# Reviewing a minibinder against an RloB-like protein

The surface this binder covered, on an RloB-like protein from Streptosporangium canum, had two parts: a largely hydrophobic patch among helices and the exposed edge of a β-strand. The 68-residue starting design laid its first helix on the patch and paired its first strand with that edge.

Target sequence: MRQVQEITESSKGDHLSVVREAVSRVSNEYDAVWCVLDTELDETLTAAMLREARRGPVEIGLSTPCFEFWLILHHVDCARPFQSAEDAKRKLREIVPSWSESNTRFADFADGIDAACRRAQKLSPDSGEPLKNPSTGVRQLVARLQSGSEAR

Starting binder: MNLKQIIAFPLLFVGPLKVYRIKRLPDGRLRVDVRSAYNPLAETEEERYAGPRTFRFIFDDKTLEISQ

A model of the two together, with the target as the first chain:
């Protein structure tokens, strides 16, 4: 099973080209640049993405197996290994029956952001093991966005 | 709604390949540009898959508002 229009959105060559483009367009116009990408349980791809990001001041928020694990953590604790990104998407649909890749509603997740951050940190405190199954580094982007705010 | 919920809004827009570009504006608001393979806010299939798009969110953390 592939994601919605997934051939163009989830090919592994696309992952690397996204990171390369982000690195090539780094400028002083921005305070931070973050790539948010799936590992898909692929060690070679993950190592390549990290190596490419180190060529510029680009941050990477990786989720194993995929971004939908970050969404799962908005609702439940979950530490069981997934067999694939599709396995994680099936779990998310069980939790949020109306969810799909083309129908991700803010209202379904907004109240869970604090819990998601706590759960993600508990599973991978420093995000140093991006292939840990499961894990997500997206909470670090949340922290970056919060630190970018001037209002308190 | 609280500040963390507001700034997390762009992080809920799903797609396997996203790039976030973050800038604090001179007036204190936070601008987040999200480049995504598809438009998760689209109401039609045609609009959703028209190609890579950049979405801009501007957060006013004093009023707790989001604009585009």
């Amino acid at each position: 099973m592939r994601q919605v229009q997934e051939i163009t959105e989830s090919s592994k060559g696309d992952h690397l080209s996204v990171v390369r483009e982000a690195v090539s367009r780094v400028s002083n116009e921005y305070d931070a640049v973050w790539c948010v990408l799936d590992t898909e349980l692929d060690e070679t791809l993950t190592a390549a993405m990290l190596r490419e990001a180190r060529r510029g001041p680009v941050e990477i928020g990786l989720s194993t197996p995929c971004f939908e694990f970050w969404l799962i953590l908005h609702h439940v604790d979950c530490a069981r290994p997934f067999q694939s990104a599709e396995d994680a998407k099936r779990k998310l649909r069980e939790i949020v029956p109306s969810w799909s890749e083309s129908n991700t509603r803010f209202a379904d997740f907004a109240d869970g952001i604090d819990a998601a951050c706590r759960r993600a940190q508990k599973l991978s405190p420093d995000s140093g093991e991006p292939l840990k199954n499961p894990s997500t580094g997206v909470r670090q982007l949340v922290a970056r966005l919060q630190s970018g705010s001037e209002a308190r | 709604m609280n500040l963390k919920q507001i700034i997390a809004f762009p992080l809920l827009f799903v797609g396997p390949l996203k790039v976030y570009r973050i800038k604090r504006l001179p007036d204190g608001r936070l601008r987040v540009d999200v480049r995504s393979a598809y438009n998760p806010l689209a109401e039609t299939e045609e609009e959703r898959y028209a190609g890579p798009r950049t979405f801009r969110f501007i957060f006013d953390d004093k009023t707790l508002e989001i604009s585009q």

Nothing here was measured: the structures were predicted, and every binding verdict was computed from their interfaces. Each mutant was compared with the reference, the best design up to that point. Swapped residues belong to the binder, and the partners they touched belong to the target.

## Leu3 to Tyr, Lys4 to Ala

Leu3 grazed Ser149 and Ala151, while Lys4 packed on Ile113, Asp114, Val142 and Gln146 and formed a salt bridge with Asp114. With both swaps introduced, the predicted verdict was impairment. Tyr3 only brushed Gln146, and Ala4 held no lasting contact. Losing lysine's reach and charge was a plausible cause, though untested alone.

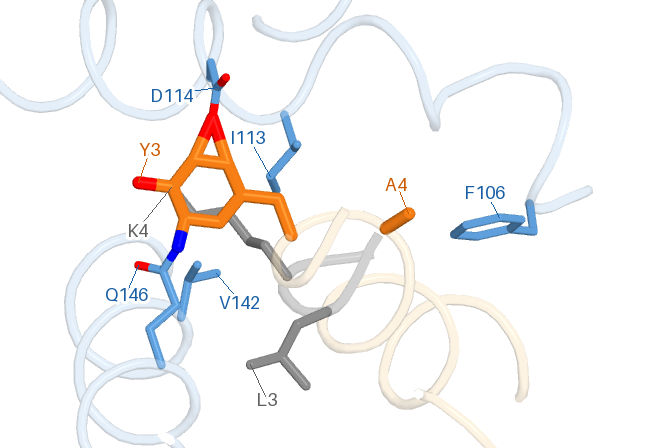
Lys4 to Ala and Leu3 to Tyr near Ile113, Asp114 and Gln146, with the old binder overlaid on the new pose (old side chains gray, new orange, target residues blue). In every panel, a dashed line is a polar contact in that particular model; a bond that most other predictions lack is treated as absent in the text.

## Gln5 to Leu, Lys18 to Trp

Gln5 hydrogen-bonded to Asp111 and the Ala110 backbone, and Lys18 packed on Val36 and paired with its backbone. These swaps lowered predicted affinity sharply. The mutant could not be placed reliably, so lost hydrogen bonds and tryptophan's bulk remained only suspects.

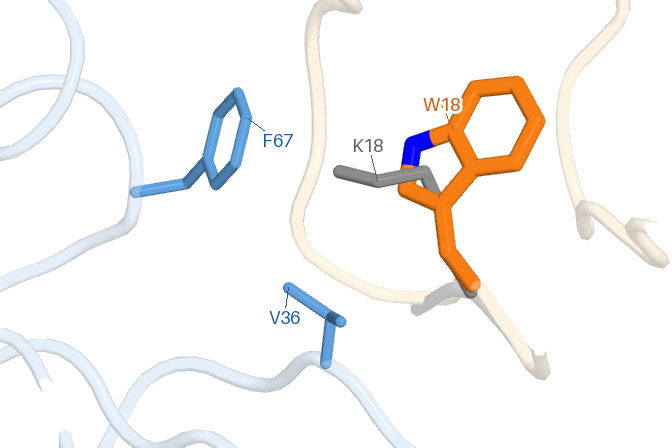
Lys18 to Trp near Val36 and Phe67.

## Asn2 to Asp, Ala37 to Leu

Asn2 skimmed Asp114, and Ala37 had no regular partner. In a word, the prediction was neutral, and the reference stayed. Neither new loop residue engaged the target, which probably explained the indifference.

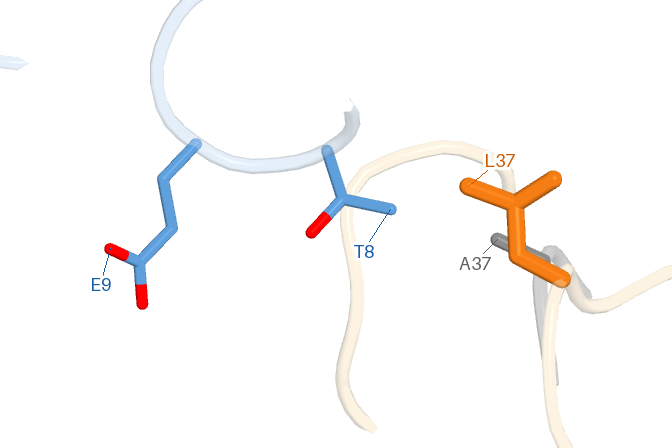
Ala37 to Leu near Thr8 and Glu9.

## Leu11 to Ile, Leu17 to Asp

Leu11 rested on Leu141, Val142 and Leu145, and Leu17 on Asp14, His15 and Val18. The computed verdict was improvement, making this mutant the reference. Ile11 kept its partners and added Phe67 and Val138. Asp17 hydrogen-bonded to His15 and paired with the Val36 backbone. Fuller hydrophobic packing, a better polar match, or both could have been responsible.

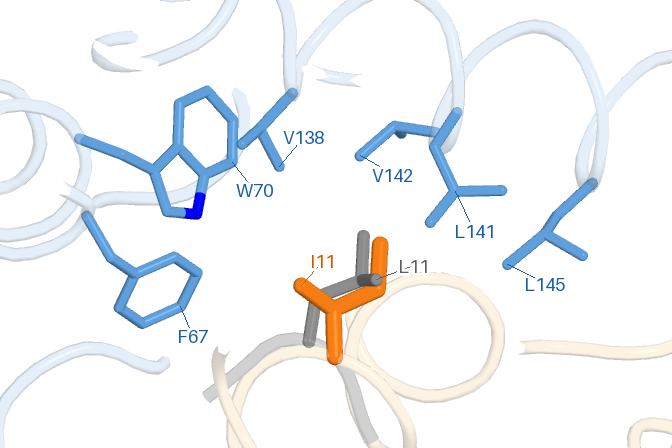
Leu11 to Ile among Phe67, Val138, Leu141, Val142 and Leu145.

## Phe9 to Asn, Arg31 to Glu

Phe9 lay against Phe106, and Arg31 formed a salt bridge with Glu29. The pair reduced modelled affinity. Asn9 still met Phe106, but Glu31 lost the bridge. Either a polar group against an aromatic ring or the reversed charge may have hurt.

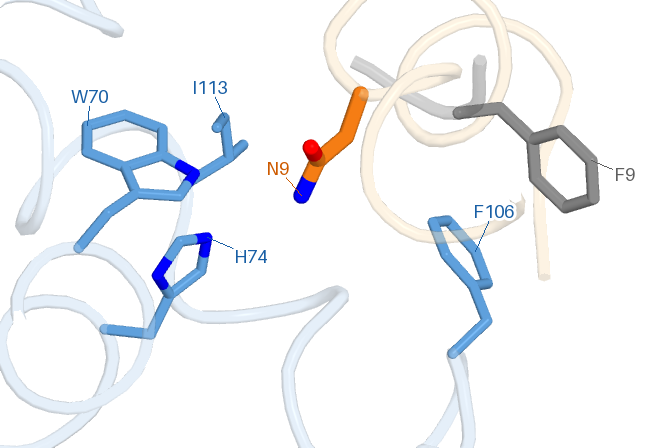
Phe9 to Asn near Trp70, His74, Phe106 and Ile113.

## Ala8 to Leu

Ala8 sat against Ile113. The predicted result was worse. The binder shifted, leaving Leu8 without a stable partner, which suggested that this reference did not readily accommodate the extra bulk.

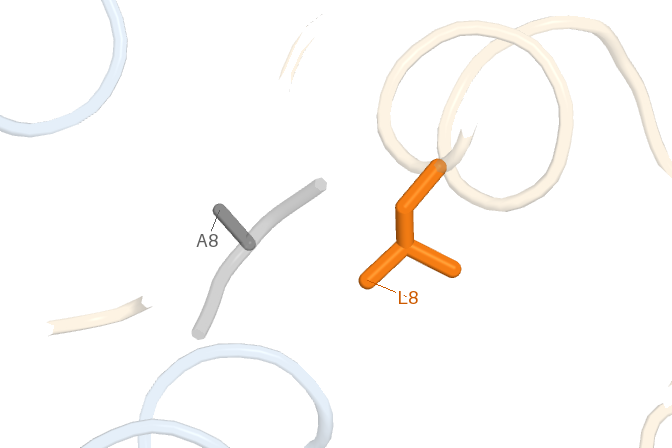
Ala8 to Leu, with the old binder overlaid on the new pose and no target residue close enough to draw.

## Met1 to Asn, Asp17 to Ser

Met1 touched Phe106, and Asp17 bonded to His15 and the Val36 backbone. With these swaps, binding was predicted to suffer. Both shorter replacements lost hold of the target, so the cost could have come from either site.

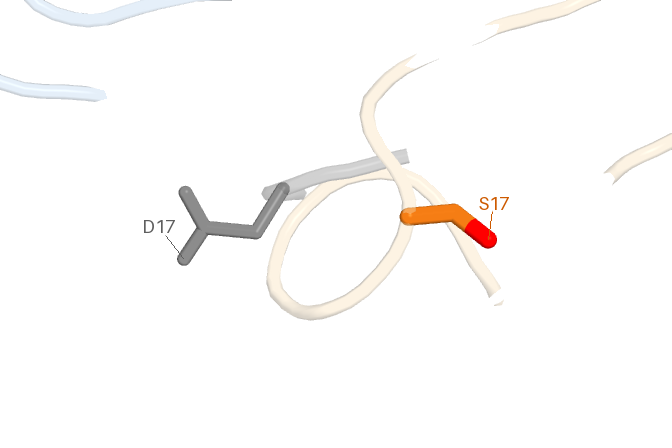
Asp17 to Ser, with the old binder overlaid on the new pose and no target residue within drawing range.

## Leu12 to Tyr, Arg24 to Phe

Leu12 packed on Phe106, Phe109 and Ile113. Arg24 bonded to Asp31 through its own backbone, and also to the Gly148 backbone. The swaps left expected affinity about level and were not kept. Tyr12 hydrogen-bonded to Trp70 and His74, while Phe24 kept the Asp31 bond and packed on Asp31, Arg144 and Gly148. Gains may have been offset by losses, including the Gly148 bond.

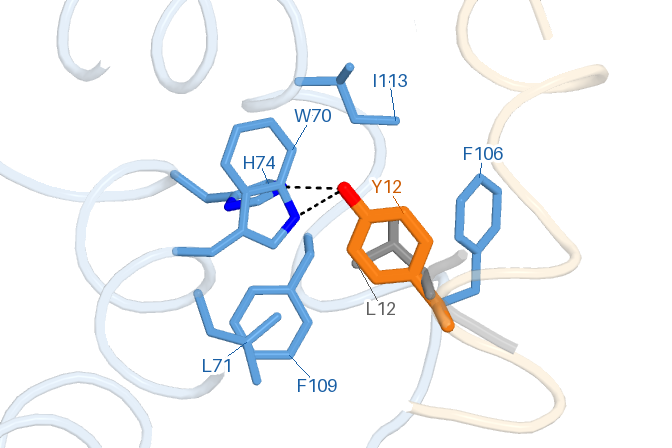
Leu12 to Tyr among Trp70, Leu71, His74 and Phe106.

## Leu30 to Val

Leu30, in the second strand, leaned on Leu145 and Gly148. The prediction came out better, and this mutant became the reference. Val30 sat on Gly148 and Ser149, and the binder's Ile7 gained Val142, although its Lys18 lost the Val36 backbone bond. A shorter, strand-favoring side chain may have let the binder settle closer.

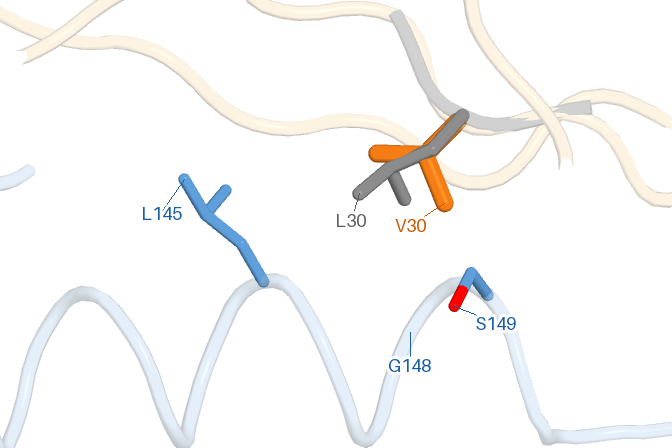
Leu30 to Val beside Leu145, Gly148 and Ser149.

## Phe9 to Asn, Leu41 to Glu

Phe9 contacted Phe106, whereas Leu41 had no consistent partner. The modelled verdict was severe impairment. Asn9 still touched Phe106 and Glu41 remained free, but the binder's Gln5 and Ile7 lost contacts. Asn9 had now appeared in two weaker mutants, possibly because asparagine suits helices poorly, though it was never isolated.

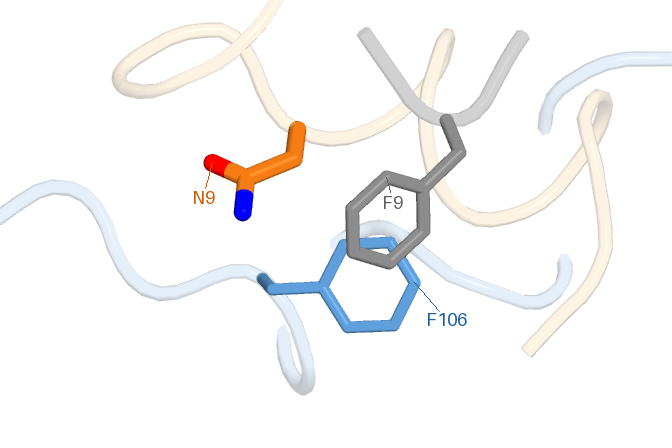
Phe9 to Asn beside Phe106, with the old binder overlaid on the new pose.

## Asp17 to Tyr, Tyr38 to His

Asp17 bonded to His15 and Val36, and Tyr38 touched Asp14. Together the swaps lowered predicted affinity. Tyr17 kept the backbone pairing and reached Leu37 and Asp38, but merely packed on His15, while His38 lost Asp14. The added reach apparently failed to cover the losses.

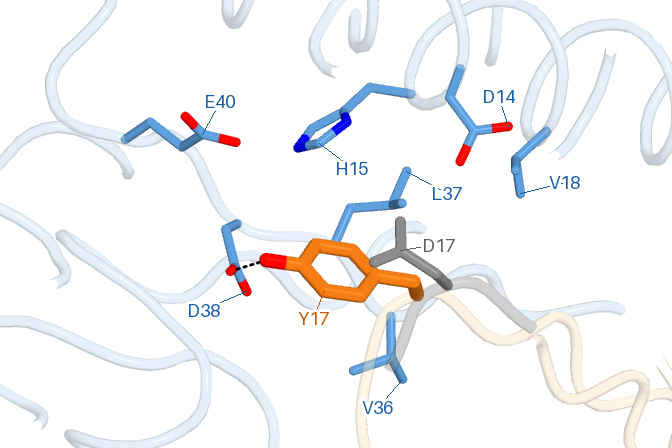
Asp17 to Tyr near His15, Val36, Leu37 and Asp38.

## Val19 to Met

Val19 packed on Glu21 and Ala22. In short, the prediction was worse. Met19 additionally reached Arg25 and Val33, but the binder's Ile11, Leu12 and Pro16 lost hydrophobic contacts. The longer side chain probably disturbed the fit elsewhere.

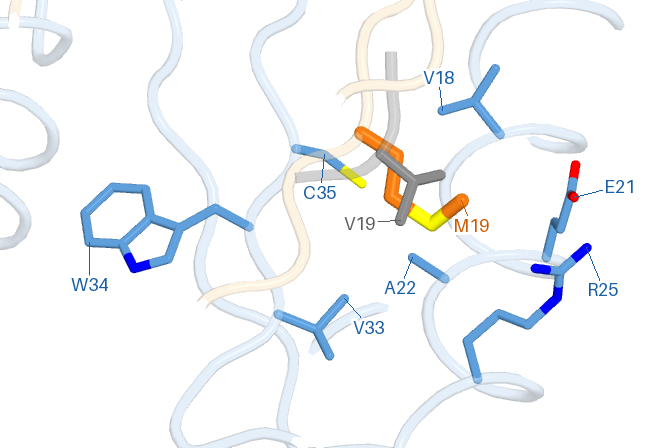
Val19 to Met near Glu21, Ala22, Arg25 and Val33.

## Ala8 to Leu, Lys18 to Ser

Ala8 touched Ile113, and Lys18 now only grazed Val18 and the Trp34–Val36 stretch. The computed verdict was improvement, giving a new reference. Leu8 nestled among His74, Phe106, Phe109 and Ile113, and Ser18 restored the Val36 backbone bond. Since Leu8 had earlier done worse alone, its fit likely depended on Ser18, the intervening Val30, or both.

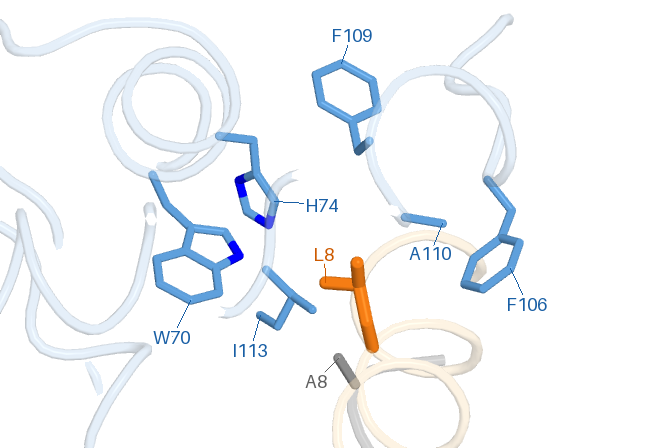
Ala8 to Leu among His74, Phe106, Phe109 and Ile113.

## Leu12 to Phe, Gly28 to Pro

Leu12 lay on Thr104, Phe106 and Phe109, and Gly28 brushed Ser149. These swaps cut modelled affinity steeply. Phe12 traded Thr104 for Leu71 and His74, and Pro28 lost touch. Tyrosine had been tolerated at position 12, so ring size alone seemed insufficient. Crowding with the binder's new Leu8, or proline straining the second strand, could have contributed.

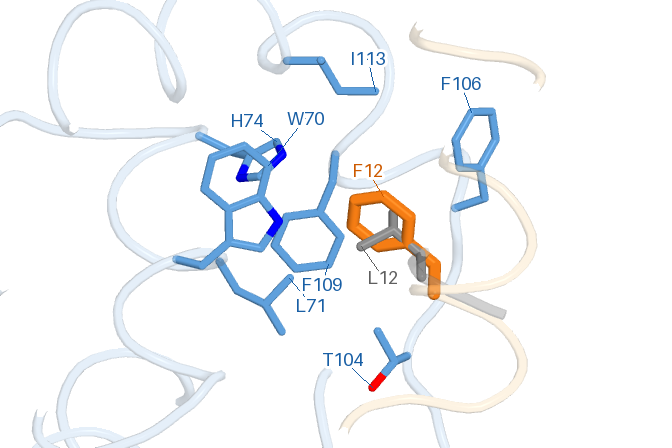
Leu12 to Phe near Leu71, His74, Phe106 and Phe109.

## Lys4 to Asn, Arg24 to His

Lys4 touched Ile113 and Gln146 and formed a salt bridge with Asp114. Arg24 bonded to Asp31, Gly148 and Ser149. The predicted effect was neutral, so the reference stood. Asn4 hydrogen-bonded to Asp114 and Gln146, and His24 to Asp31, Arg144 and Gly148. These polar substitutes seemed to compensate for the lost charges.

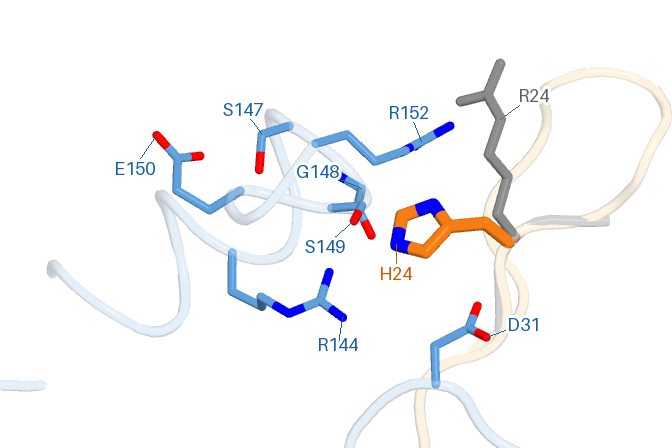
Arg24 to His near Asp31, Arg144 and Gly148.

## Phe9 to Met, Arg48 to Tyr

Phe9 rested on Phe106, while Arg48 touched Ser102 and bonded to the Glu101 backbone. The expected verdict was no real change, and neither swap was kept. Both retained their packing partners, and Tyr48 dropped the hydrogen bond, which was perhaps dispensable.

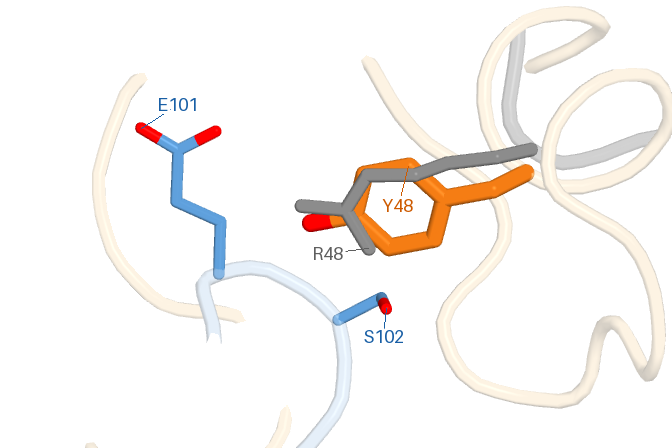
Arg48 to Tyr beside Glu101 and Ser102.

## Phe9 to Met

Phe9, still against Phe106, was swapped alone. This left predicted affinity essentially unchanged, and the reference remained. Met9 covered the same ring, suggesting that a nonpolar side chain sufficed without being aromatic.

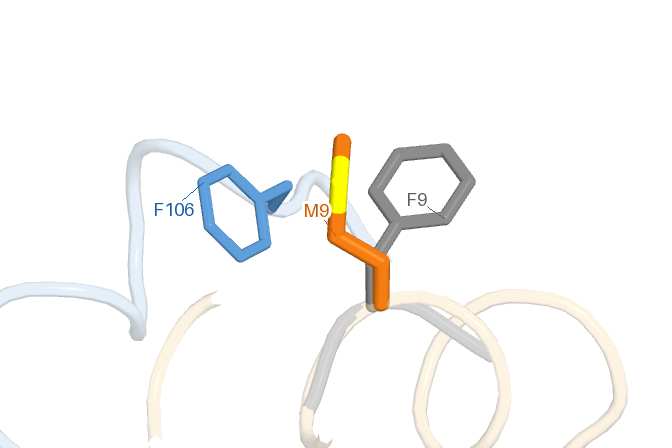
Phe9 to Met beside Phe106.

## Ser18 to Ala

Ser18 paired with the Val36 backbone. The prediction was neutral, and serine stayed. Ala18 made the same bond, so the hydroxyl appeared unnecessary.

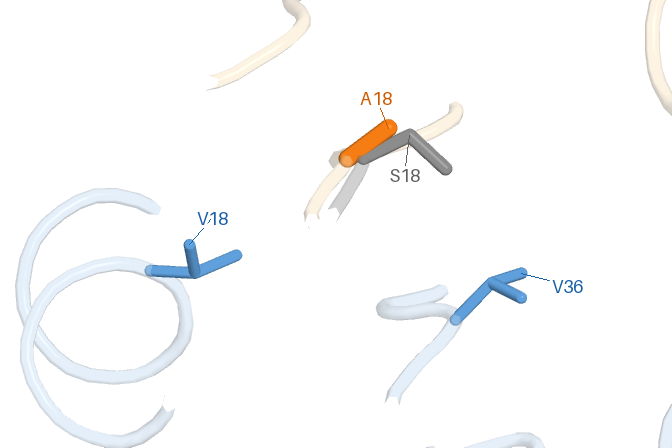
Ser18 to Ala near Val18 and Val36.

## The swaps combined

The best design carried Ala8 to Leu, Leu11 to Ile, Leu17 to Asp, Lys18 to Ser and Leu30 to Val. It was predicted to bind far better than the start, with a confidently modelled interface.

Best binder: MNLKQIILFPILFVGPDSVYRIKRLPDGRVRVDVRSAYNPLAETEEERYAGPRTFRFIFDDKTLEISQ

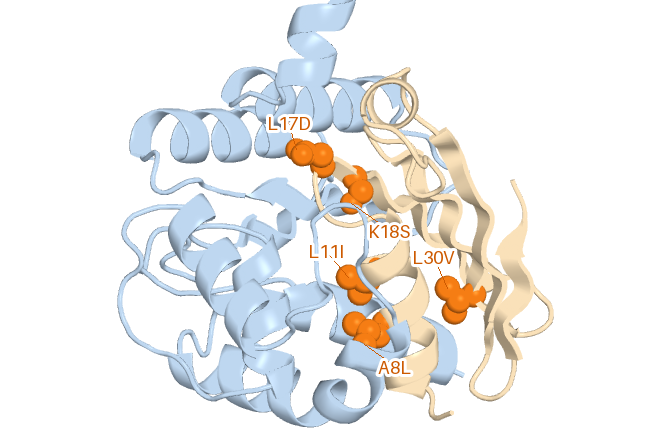
The whole final complex, with the target pale blue, the binder pale orange and side chains differing from the start as orange spheres.

## What this target wants

The predictions favored a nonpolar face on the binder's first helix: Leu8 and Leu12 against the target's Phe106 and Phe109, Ile11 against Phe67, Val138 and Leu141, and Ile7 against Val142 and Leu145. Position 9 accepted Phe or Met. Position 4 did well with Lys or Asn bonding to the target's Asp114.

Along the strand edge, they favored backbone pairing from binder positions 17, 18, 20 and 22 to the target's Val36, Trp34, Ala32 and Asp31. Preferred side chains were compact: Asp17 facing the target's His15, Ser or Ala at 18, Val19, and Val30 over the target's Gly148.

They disfavored Met19, and Leu8 while Lys18 and Leu30 remained. Ala4, Asn9, Ser17, Tyr17, Trp18, Glu31 and the Phe12–Pro28 pair also warranted caution, though each was tested only in combination. Extra contacts at one position did not guarantee better predicted binding, which seemed to depend on helix and strand fitting together.